The target is an HP domain-containing protein from Euteleostomi.

Target sequence: MFPSWEHTEDVAEITEMDTEVSNQITLVEDVLAKLCKTIYPLADLLARPLPEGVHPLKLEIYLTDEDFEFALDMTRDEYNTLPAWKQVNLKKAKGLF

Starting nanobody, numbered sequentially along the chain: QVQLVESGGGSVQAGGSLRLSCAASGYIYSIEYMAWFRQAPGKGDERVAVILPAFGMTNYADSVKGRFTISQDNAKNTVYLQMNSLKPEDTALYYCASRSYYSPGYKWNNWGQGTQVTVSS

Backbone model:
């Protein structure tokens, strides 16, 4: 059903406004779900099984900067200066590898 | 809904120790993190210690590392802050916070009322 203008009918307008509010809520939920798919709670990345679709060797990319600093005890910028073997050891020590 | 109640604040001389408690009640299964914050007069909030109770993982602000210890008692749904080697600079209102799994904006979404700690010279 194509979208209609906001003043089509009293009953249809109320129904379309309710549907449009529901669609806006669903759109917000979709954006939040997309954010959740790109950002996960640290606890979910420490638990097994891992969330569907995550890269199991790069769990740190799914953390907020705040959760990153909590888990790895350094900023993401500091971490990115480390050699790969040290990055792996830090992640293993914290359960993120 | 989660409720947080702090206790254990008070006055102590520099070099002394205090132990703060934060009892959590309500829907505690939603809690991902617990933390202690402090606010000194004329300063912004400082997060001094954080714990991830499901895994026992902790972290500390540099200003308190080695002196403060956050711990948990899961049987009592309580988190503690053991404060040793207290300094006058540690004088602040100390308050407990929690962050729920998937809280909007990943923000601290439950706050206690706070307990005053005063460290005299």
């Amino acid at each position: 059903m194509f979208p209609s203008w906001e003043h089509t009918e009293d009953v249809a307008e109320i129904t379309e406004m309710d549907t449009e509010v529901s669609n806006q809520i669903t759109l917000v939920e979709d954006v939040l779900a997309k954010l959740c798919k790109t950002i996960y709670p640290l606890a979910d990345l420490l638990a097994r099984p891992l969330p569907e679709g995550v890269h199991p060797l790069k769990l740190e990319i799914y953390l907020t900067d705040e959760d990153f600093e909590f888990a790895l005890d350094m900023t993401r910028d500091e971490y990115n200066t480390l050699p790969a073997w040290k990055q792996v050891n830090l992640k293993k020590a914290k359960g993120l590898f | 809904q989660v409720q947080l109640v702090e206790s254990g604040g008070g006055s102590v001389q520099a070099g002394g120790s205090l132990r703060l408690s934060c009892a959590a009640s309500g829907y505690i299964y939603s809690i991902e993190y617990m933390a202690w914050f402090r606010q000194a007069p004329g300063k912004g909030d400082e997060r001094v210690a954080v714990i991830l109770p499901a895994f026992g993982m902790t972290n500390y602000a540099d200003s308190v590392k080695g002196r403060f210890t956050i711990s948990q008692d899961n049987a009592k749904n309580t988190v503690y802050l053991q404060m040793n080697s207290l300094k006058p600079e540690d004088t602040a209102l100390y308050y407990c916070a929690s962050r729920s799994y998937y809280s909007p904006g990943y923000k601290w979404n439950n706050w206690g009322q706070g307990t005053q700690v005063t460290v005299s010279s």

Every structure and outcome here is a computer prediction, and none has been measured in a laboratory.

## Position 50

In the binder's CDR2, Val50 rests against the target's Phe70. What happens if Val50Ala trims this side chain?

The modelled interface improves, and the variant becomes the baseline. Ala50 still reaches Phe70, while the binder's Tyr106 picks up the target's Pro41. The smaller residue may let the two surfaces settle together more comfortably.

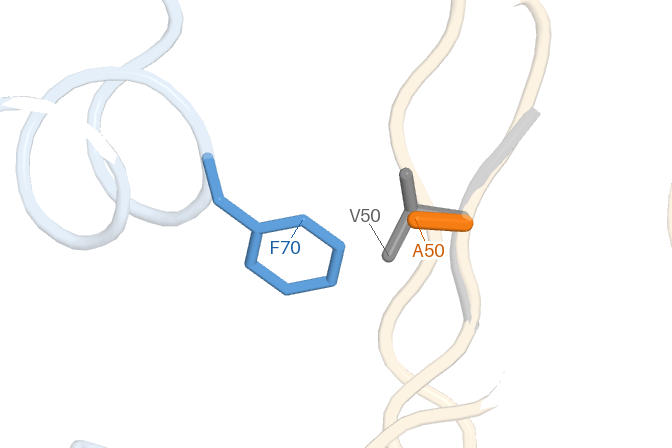
Val50Ala beside the target's Phe70, with the old side chain gray, the new one orange and target residues blue. In every panel, a dashed line is a polar contact in that particular model; the text follows the consensus of the predictions, so the two can differ.

## Positions 50 and 107

Binder Ala50 touches target Phe70, and Lys107 in CDR3 has no lasting partner. How does Ala50Val fare alongside Lys107Glu?

The modelled interface deteriorates sharply. Val50 meets Phe70 and Glu107 stays unengaged, but the binder loses its links from Met57 to Leu46, Lys65 to Asp73 and Trp108 to Glu66. Extra bulk could be responsible, as could added negative charge near an acidic target.

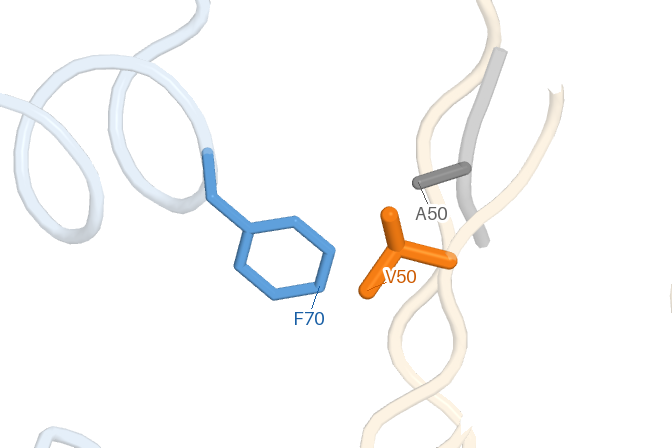
Ala50Val next to the target's Phe70.

## Positions 29 and 53

Neither Tyr29 in the binder's CDR1 nor Pro53 in its CDR2 holds on to the target. Can Tyr29Asp with Pro53Thr make a difference?

Yes, the modelled interface improves, and both edits join Ala50 in the baseline. Neither new residue engages the target. The binder's Arg99 gains a salt bridge to target Glu66 while some other contacts fade. An effect on loop shape is plausible, though it cannot be assigned to either edit.

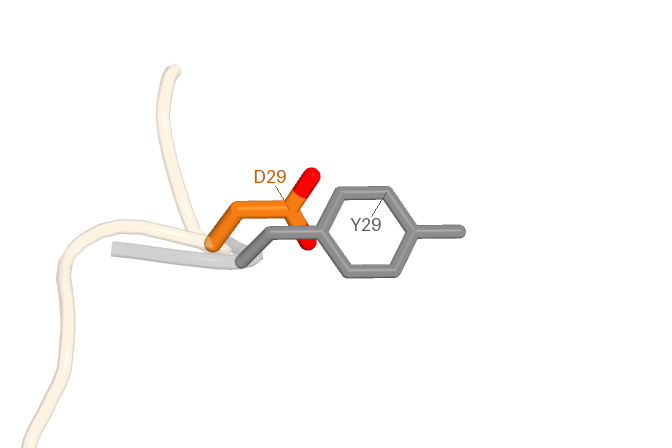
Tyr29Asp, with no target residue near enough to draw.

## Positions 52 and 99

The binder's Leu52 nestles against target Leu42, Ala43 and Phe70, and its Arg99 pairs with target Glu66 and Asp67. What follows from Leu52Gln and Arg99Gly?

A large deterioration of the modelled interface follows, with no reliable placement of the binder. Putting a polar amide on a hydrophobic patch and removing a complementary charge could each be costly.

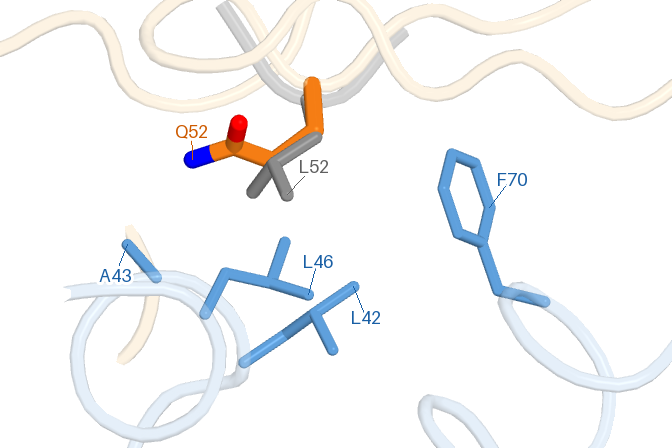
Leu52Gln with the target's Leu42, Ala43, Leu46 and Phe70.

## Position 59

Asn59, in the binder's CDR2, lies against target Phe70 and hydrogen-bonds to its backbone and to Asp73. Can the similarly sized leucine of Asn59Leu stand in?

The modelled interface deteriorates badly. Leu59 touches Phe70 and Asp73, but its hydrocarbon side chain makes neither hydrogen bond. Polar partners seem to matter more here than filling space.

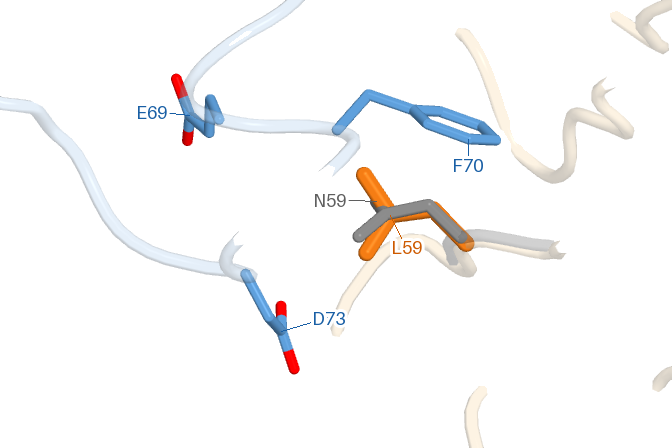
Asn59Leu with the target's Glu69, Phe70 and Asp73.

## Proline at 59

What if Asn59Pro puts a rigid ring where the binder's amide bonds to target Phe70 and Asp73?

Again the modelled interface deteriorates greatly, and the binder's position becomes uncertain. Proline cannot donate hydrogen bonds and may also distort the local backbone.

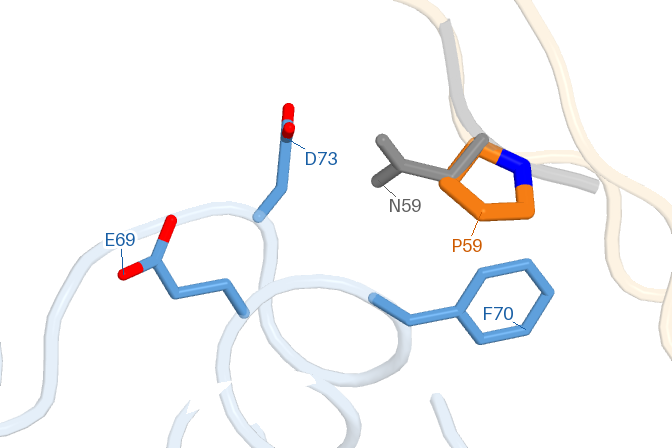
Asn59Pro, laid onto the baseline's pose, with the target's Glu69, Phe70 and Asp73.

## Positions 50 and 105

Binder Ala50 sits against target Phe70, while Gly105 in CDR3 makes no regular contact. Where do Ala50Val and Gly105Asp lead?

They lead to a modelled interface that deteriorates. Val50 keeps Phe70, Asp105 finds no partner, and the binder's Leu52 lets go of target Ala43. Valine may crowd its neighbours, or aspartate may cost CDR3 useful flexibility.

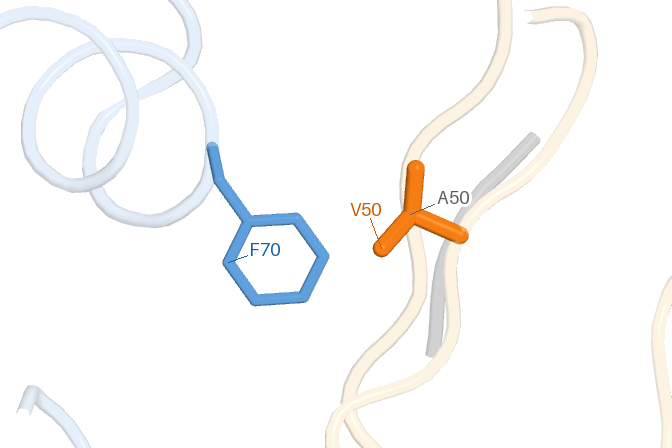
Ala50Val against the target's Phe70.

## Positions 50 and 53

With binder Ala50 touching target Phe70 and Thr53 making no stable contact, what comes of restoring the original residues through Ala50Val and Thr53Pro?

The modelled interface deteriorates steeply. Val50 still meets Phe70, Pro53 remains unengaged, and the bridge from binder Arg99 to target Glu66 goes, although some packing returns elsewhere. Asp29 is evidently not enough by itself to sustain the earlier gains.

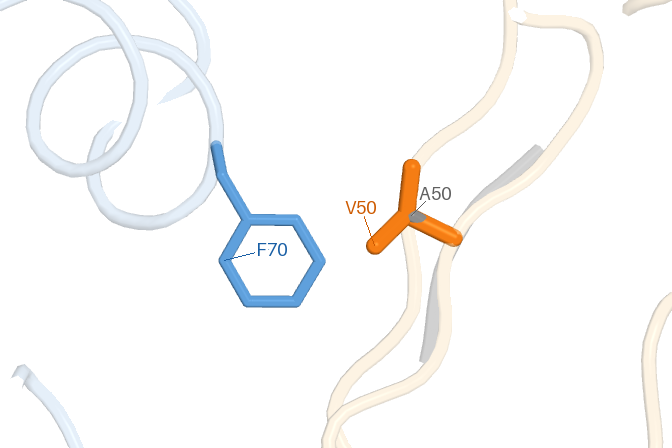
Ala50Val and the target's Phe70.

## Tyrosine at 59

Could Asn59Tyr, which brings a hydroxyl and a ring, take over the binder's hydrogen bonds to target Phe70 and Asp73?

It does not, and the modelled interface deteriorates severely. Tyr59 only leans on Phe70. Its hydroxyl probably lies too far out to serve where the short amide does.

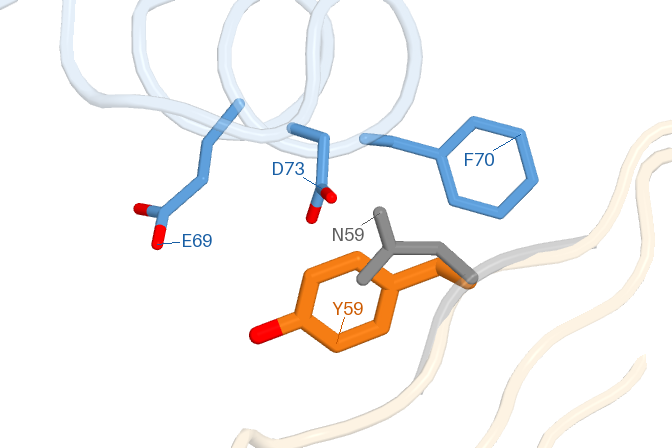
Asn59Tyr with the target's Glu69, Phe70 and Asp73.

## Position 52

The binder's Leu52 spans target Leu42, Ala43 and Phe70. How does the shorter, still hydrophobic side chain of Leu52Val perform?

With valine, the modelled interface deteriorates. Val52 keeps Ala43 and Phe70 but misses Leu42, and the salt bridges from binder Lys65 to Asp73 and Arg99 to Glu66 disappear. This patch appears to need leucine's reach as well as its greasiness.

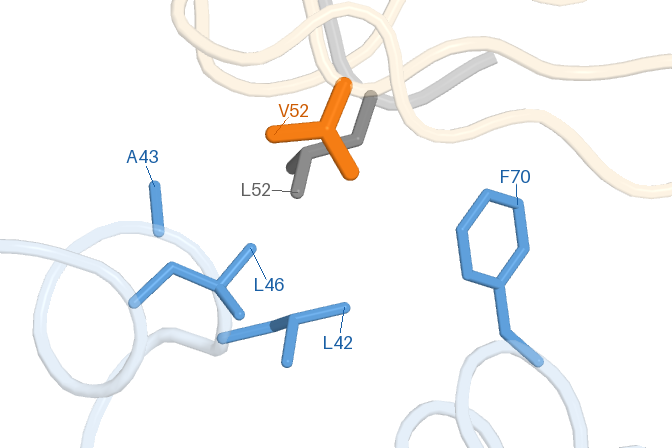
Leu52Val with the target's Leu42, Ala43, Leu46 and Phe70.

## Position 102

Tyr102 in the binder's CDR3 lies against target Pro41. Does it matter if Tyr102Phe removes the hydroxyl?

It does: the modelled interface deteriorates. Phe102 retains Pro41, so the contacts offer no direct explanation. In the starting design the hydroxyl-bearing tyrosine hydrogen-bonds to target Asp44, and losing that option may be the cost.

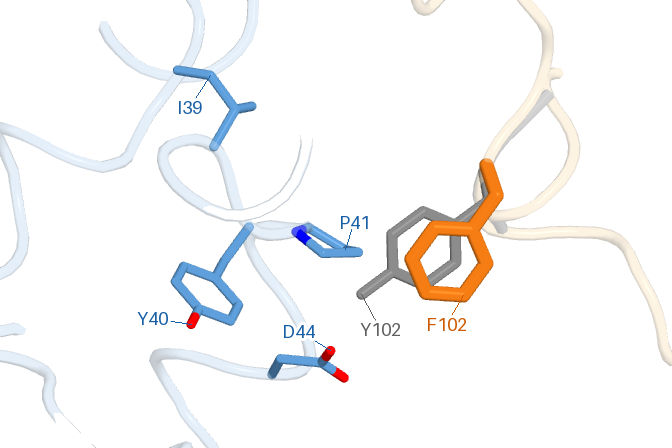
Tyr102Phe with the target's Ile39, Tyr40, Pro41 and Asp44.

## Positions 59 and 99

Binder Asn59 bonds to target Phe70 and Asp73, and binder Arg99 to Glu66 and Asp67. What do Asn59Gly and Arg99Tyr do together?

The modelled interface deteriorates heavily, leaving no trustworthy arrangement of the complex. Glycine lacks the amide and tyrosine the charge. Both losses probably matter, but their shares cannot be separated.

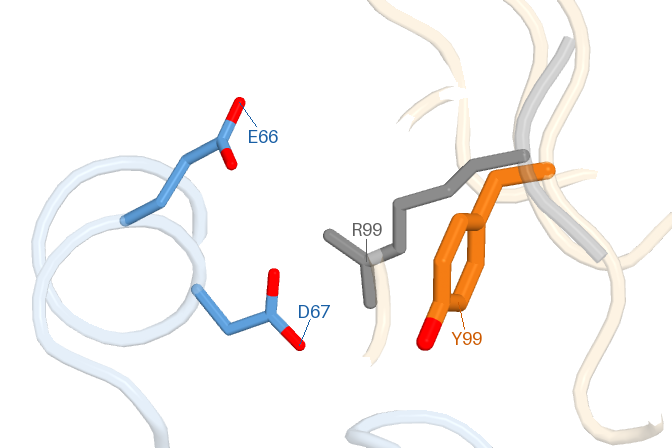
Arg99Tyr, laid onto the baseline's pose, with the target's Glu66 and Asp67.

## Positions 55 and 106

The binder's Phe55 covers target Ala43, Leu46 and Ala47, while its Tyr106 rests on Ile39 and Thr64. What is the effect of Phe55Thr with Tyr106Thr?

Here the modelled interface deteriorates. Thr55 only grazes Leu46, and Thr106 keeps Thr64 and hydrogen-bonds to target Glu66 but loses Ile39. Binder Glu32 and Arg47 also lose contacts. The new bond apparently cannot repay the loss of aromatic surface.

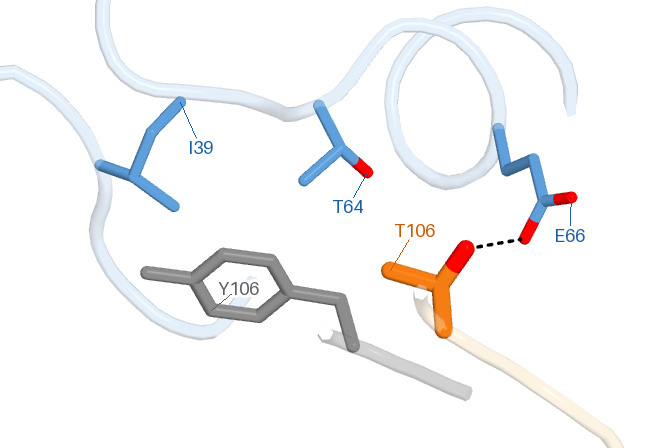
Tyr106Thr with the target's Ile39, Thr64 and Glu66.

## Positions 33 and 99

Tyr33 in the binder's CDR1 presses on target Phe70 and Asp67 and hydrogen-bonds to the latter, while binder Arg99 pairs with Glu66 and Asp67. How do Tyr33Asn and Arg99Gly fare?

The modelled interface deteriorates drastically. Neither replacement keeps a hold on the target, the binder shifts, and its Glu32 slips from Pro41 and Leu42. Stripping these partners from Asp67 together probably removes an anchor.

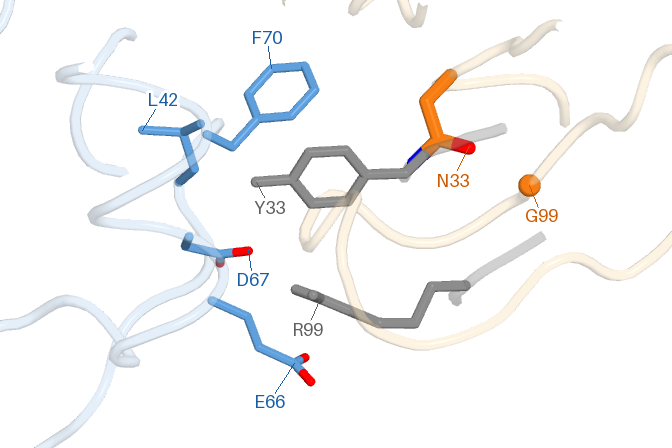
Tyr33Asn and Arg99Gly with the target's Leu42, Glu66, Asp67 and Phe70.

## Position 58

The binder's Thr58 only brushes target Phe70. What does the much larger ring of Thr58Trp bring?

The modelled interface is essentially unchanged, and the baseline keeps threonine. Trp58 is just as marginal to Phe70. Among small rearrangements, binder Asn59 gains a bond to the backbone of target Glu69 and Arg99 loses Glu66. The side chain at 58 probably points away from the interface.

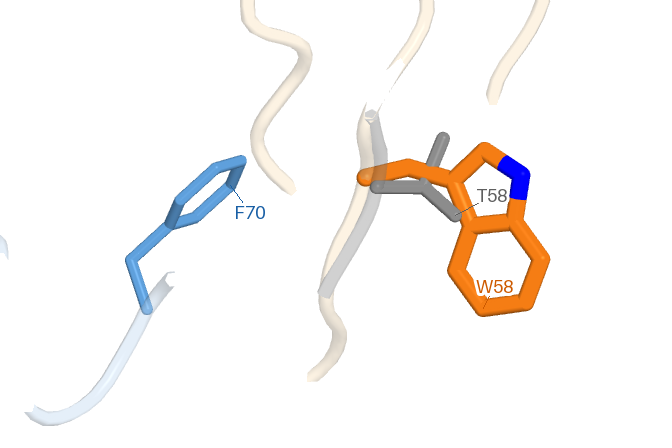
Thr58Trp near the target's Phe70.

## Position 32

Glu32 in the binder's CDR1 touches target Pro41 and hydrogen-bonds to the backbone of Leu42 and Ala43, but sits near the like-charged Asp67. What happens when Glu32Tyr removes that charge?

The modelled interface deteriorates by a wide margin. Tyr32 bonds to Asp67 and keeps Pro41 and Leu42, but loses the Ala43 bond. Salt bridges from binder Arg47 to Glu66 and Arg99 to Asp67 also go. Glutamate likely caps the start of a target helix, where exposed backbone NH groups welcome a carboxylate.

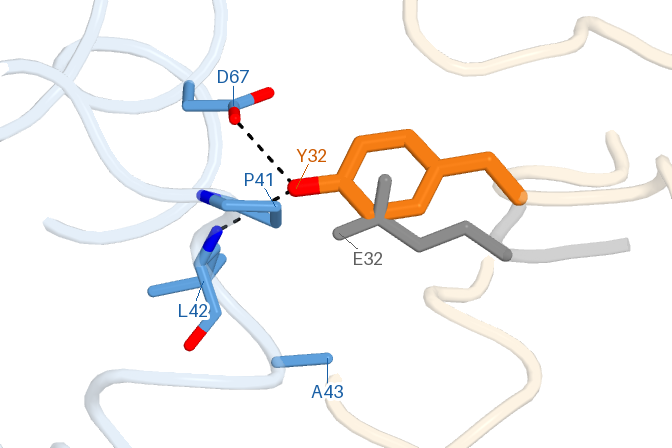
Glu32Tyr with the target's Pro41, Leu42, Ala43 and Asp67.

## Position 106

Binder Tyr106 lies on target Ile39 and Thr64. How does the positive charge of Tyr106Arg suit this acidic target?

The modelled interface deteriorates. Arg106 touches Pro41 and Thr64, but gives up Ile39 and forms no salt bridge. This spot seems to reward a broad ring more than a charge.

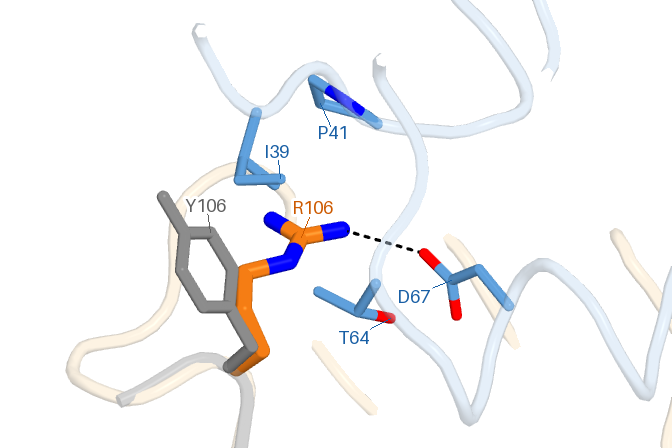
Tyr106Arg with the target's Ile39, Pro41, Thr64 and Asp67.

## Positions 32 and 58

Binder Glu32 reaches target Pro41 and the backbone of Leu42 and Ala43, while Thr58 skims Phe70. What results from shortening both, with Glu32Asp and Thr58Gly?

The result is a major deterioration of the modelled interface. Asp32 has no lasting contact, Gly58 stays peripheral, and binder Tyr33, Tyr101 and Tyr106 each lose some packing. Aspartate is probably too short to cap the helix, though glycine may contribute by loosening CDR2.

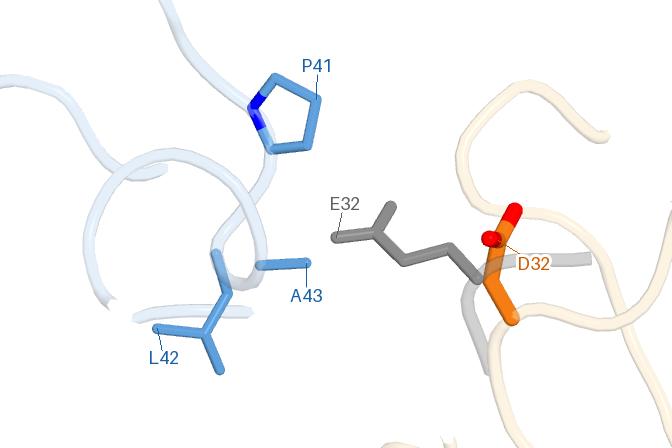
Glu32Asp with the target's Pro41, Leu42 and Ala43.

## Tryptophan at 106

What if Tyr106Trp enlarges the binder ring that rests on target Ile39 and Thr64?

The modelled interface improves, and the edit enters the baseline. Trp106 keeps both partners and adds target Tyr40 and Pro41. Binder Glu32 regains packing with Ala43 and Tyr33 with Leu42, while Arg99 loses Glu66. The indole likely covers this loop surface more fully than tyrosine, threonine or arginine can.

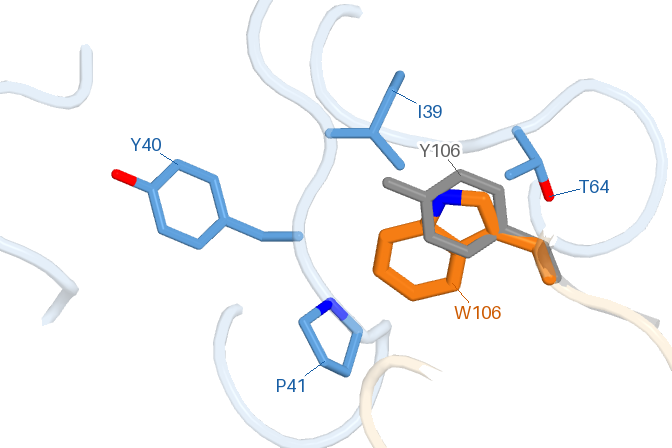
Tyr106Trp with the target's Ile39, Tyr40, Pro41 and Thr64.

## What this target wants

The best design carries Tyr29Asp, Val50Ala, Pro53Thr and Tyr106Trp. Its modelled interface is confidently predicted and improves greatly on the start.

Final sequence: QVQLVESGGGSVQAGGSLRLSCAASGYIDSIEYMAWFRQAPGKGDERVAAILTAFGMTNYADSVKGRFTISQDNAKNTVYLQMNSLKPEDTALYYCASRSYYSPGWKWNNWGQGTQVTVSS

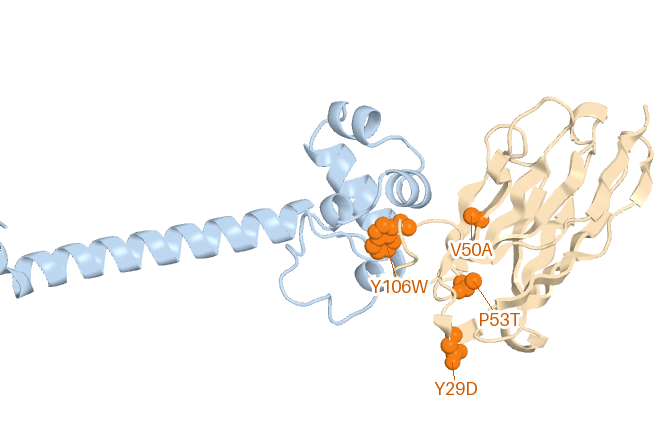
The final complex, with the target pale blue, the binder pale orange and side chains that differ from the start as orange spheres.

The predictions favor hydrophobic cover for the target's Leu42, Ala43, Leu46 and Phe70, with a small alanine at binder position 50 and a full-length leucine at 52. Tyr33 and Phe55 add to that cover, though each was changed only alongside another edit. Over the target's Ile39 to Pro41 loop, they favor a broad aromatic at binder 106, ideally tryptophan, and tyrosine at 102.

Polar contacts appear to need exact geometry: binder Glu32 for the backbone of target Leu42 and Ala43, and binder Asn59 for the Phe70 backbone and Asp73. The best design also meets the target's Glu66, Asp67 and Asp73 with Arg47, Arg99 and Lys65, respectively. Away from the contacts, Asp29 and Thr53 are favored as a pair.

The predictions argue against replacing Glu32 or Asn59, shortening Leu52, restoring valine at 50 or giving up the ring at 106. Every variant lacking Arg99 also fares much worse, although each carries a second edit. Extra bulk at binder position 58, which hardly reaches the target, brings no predicted gain.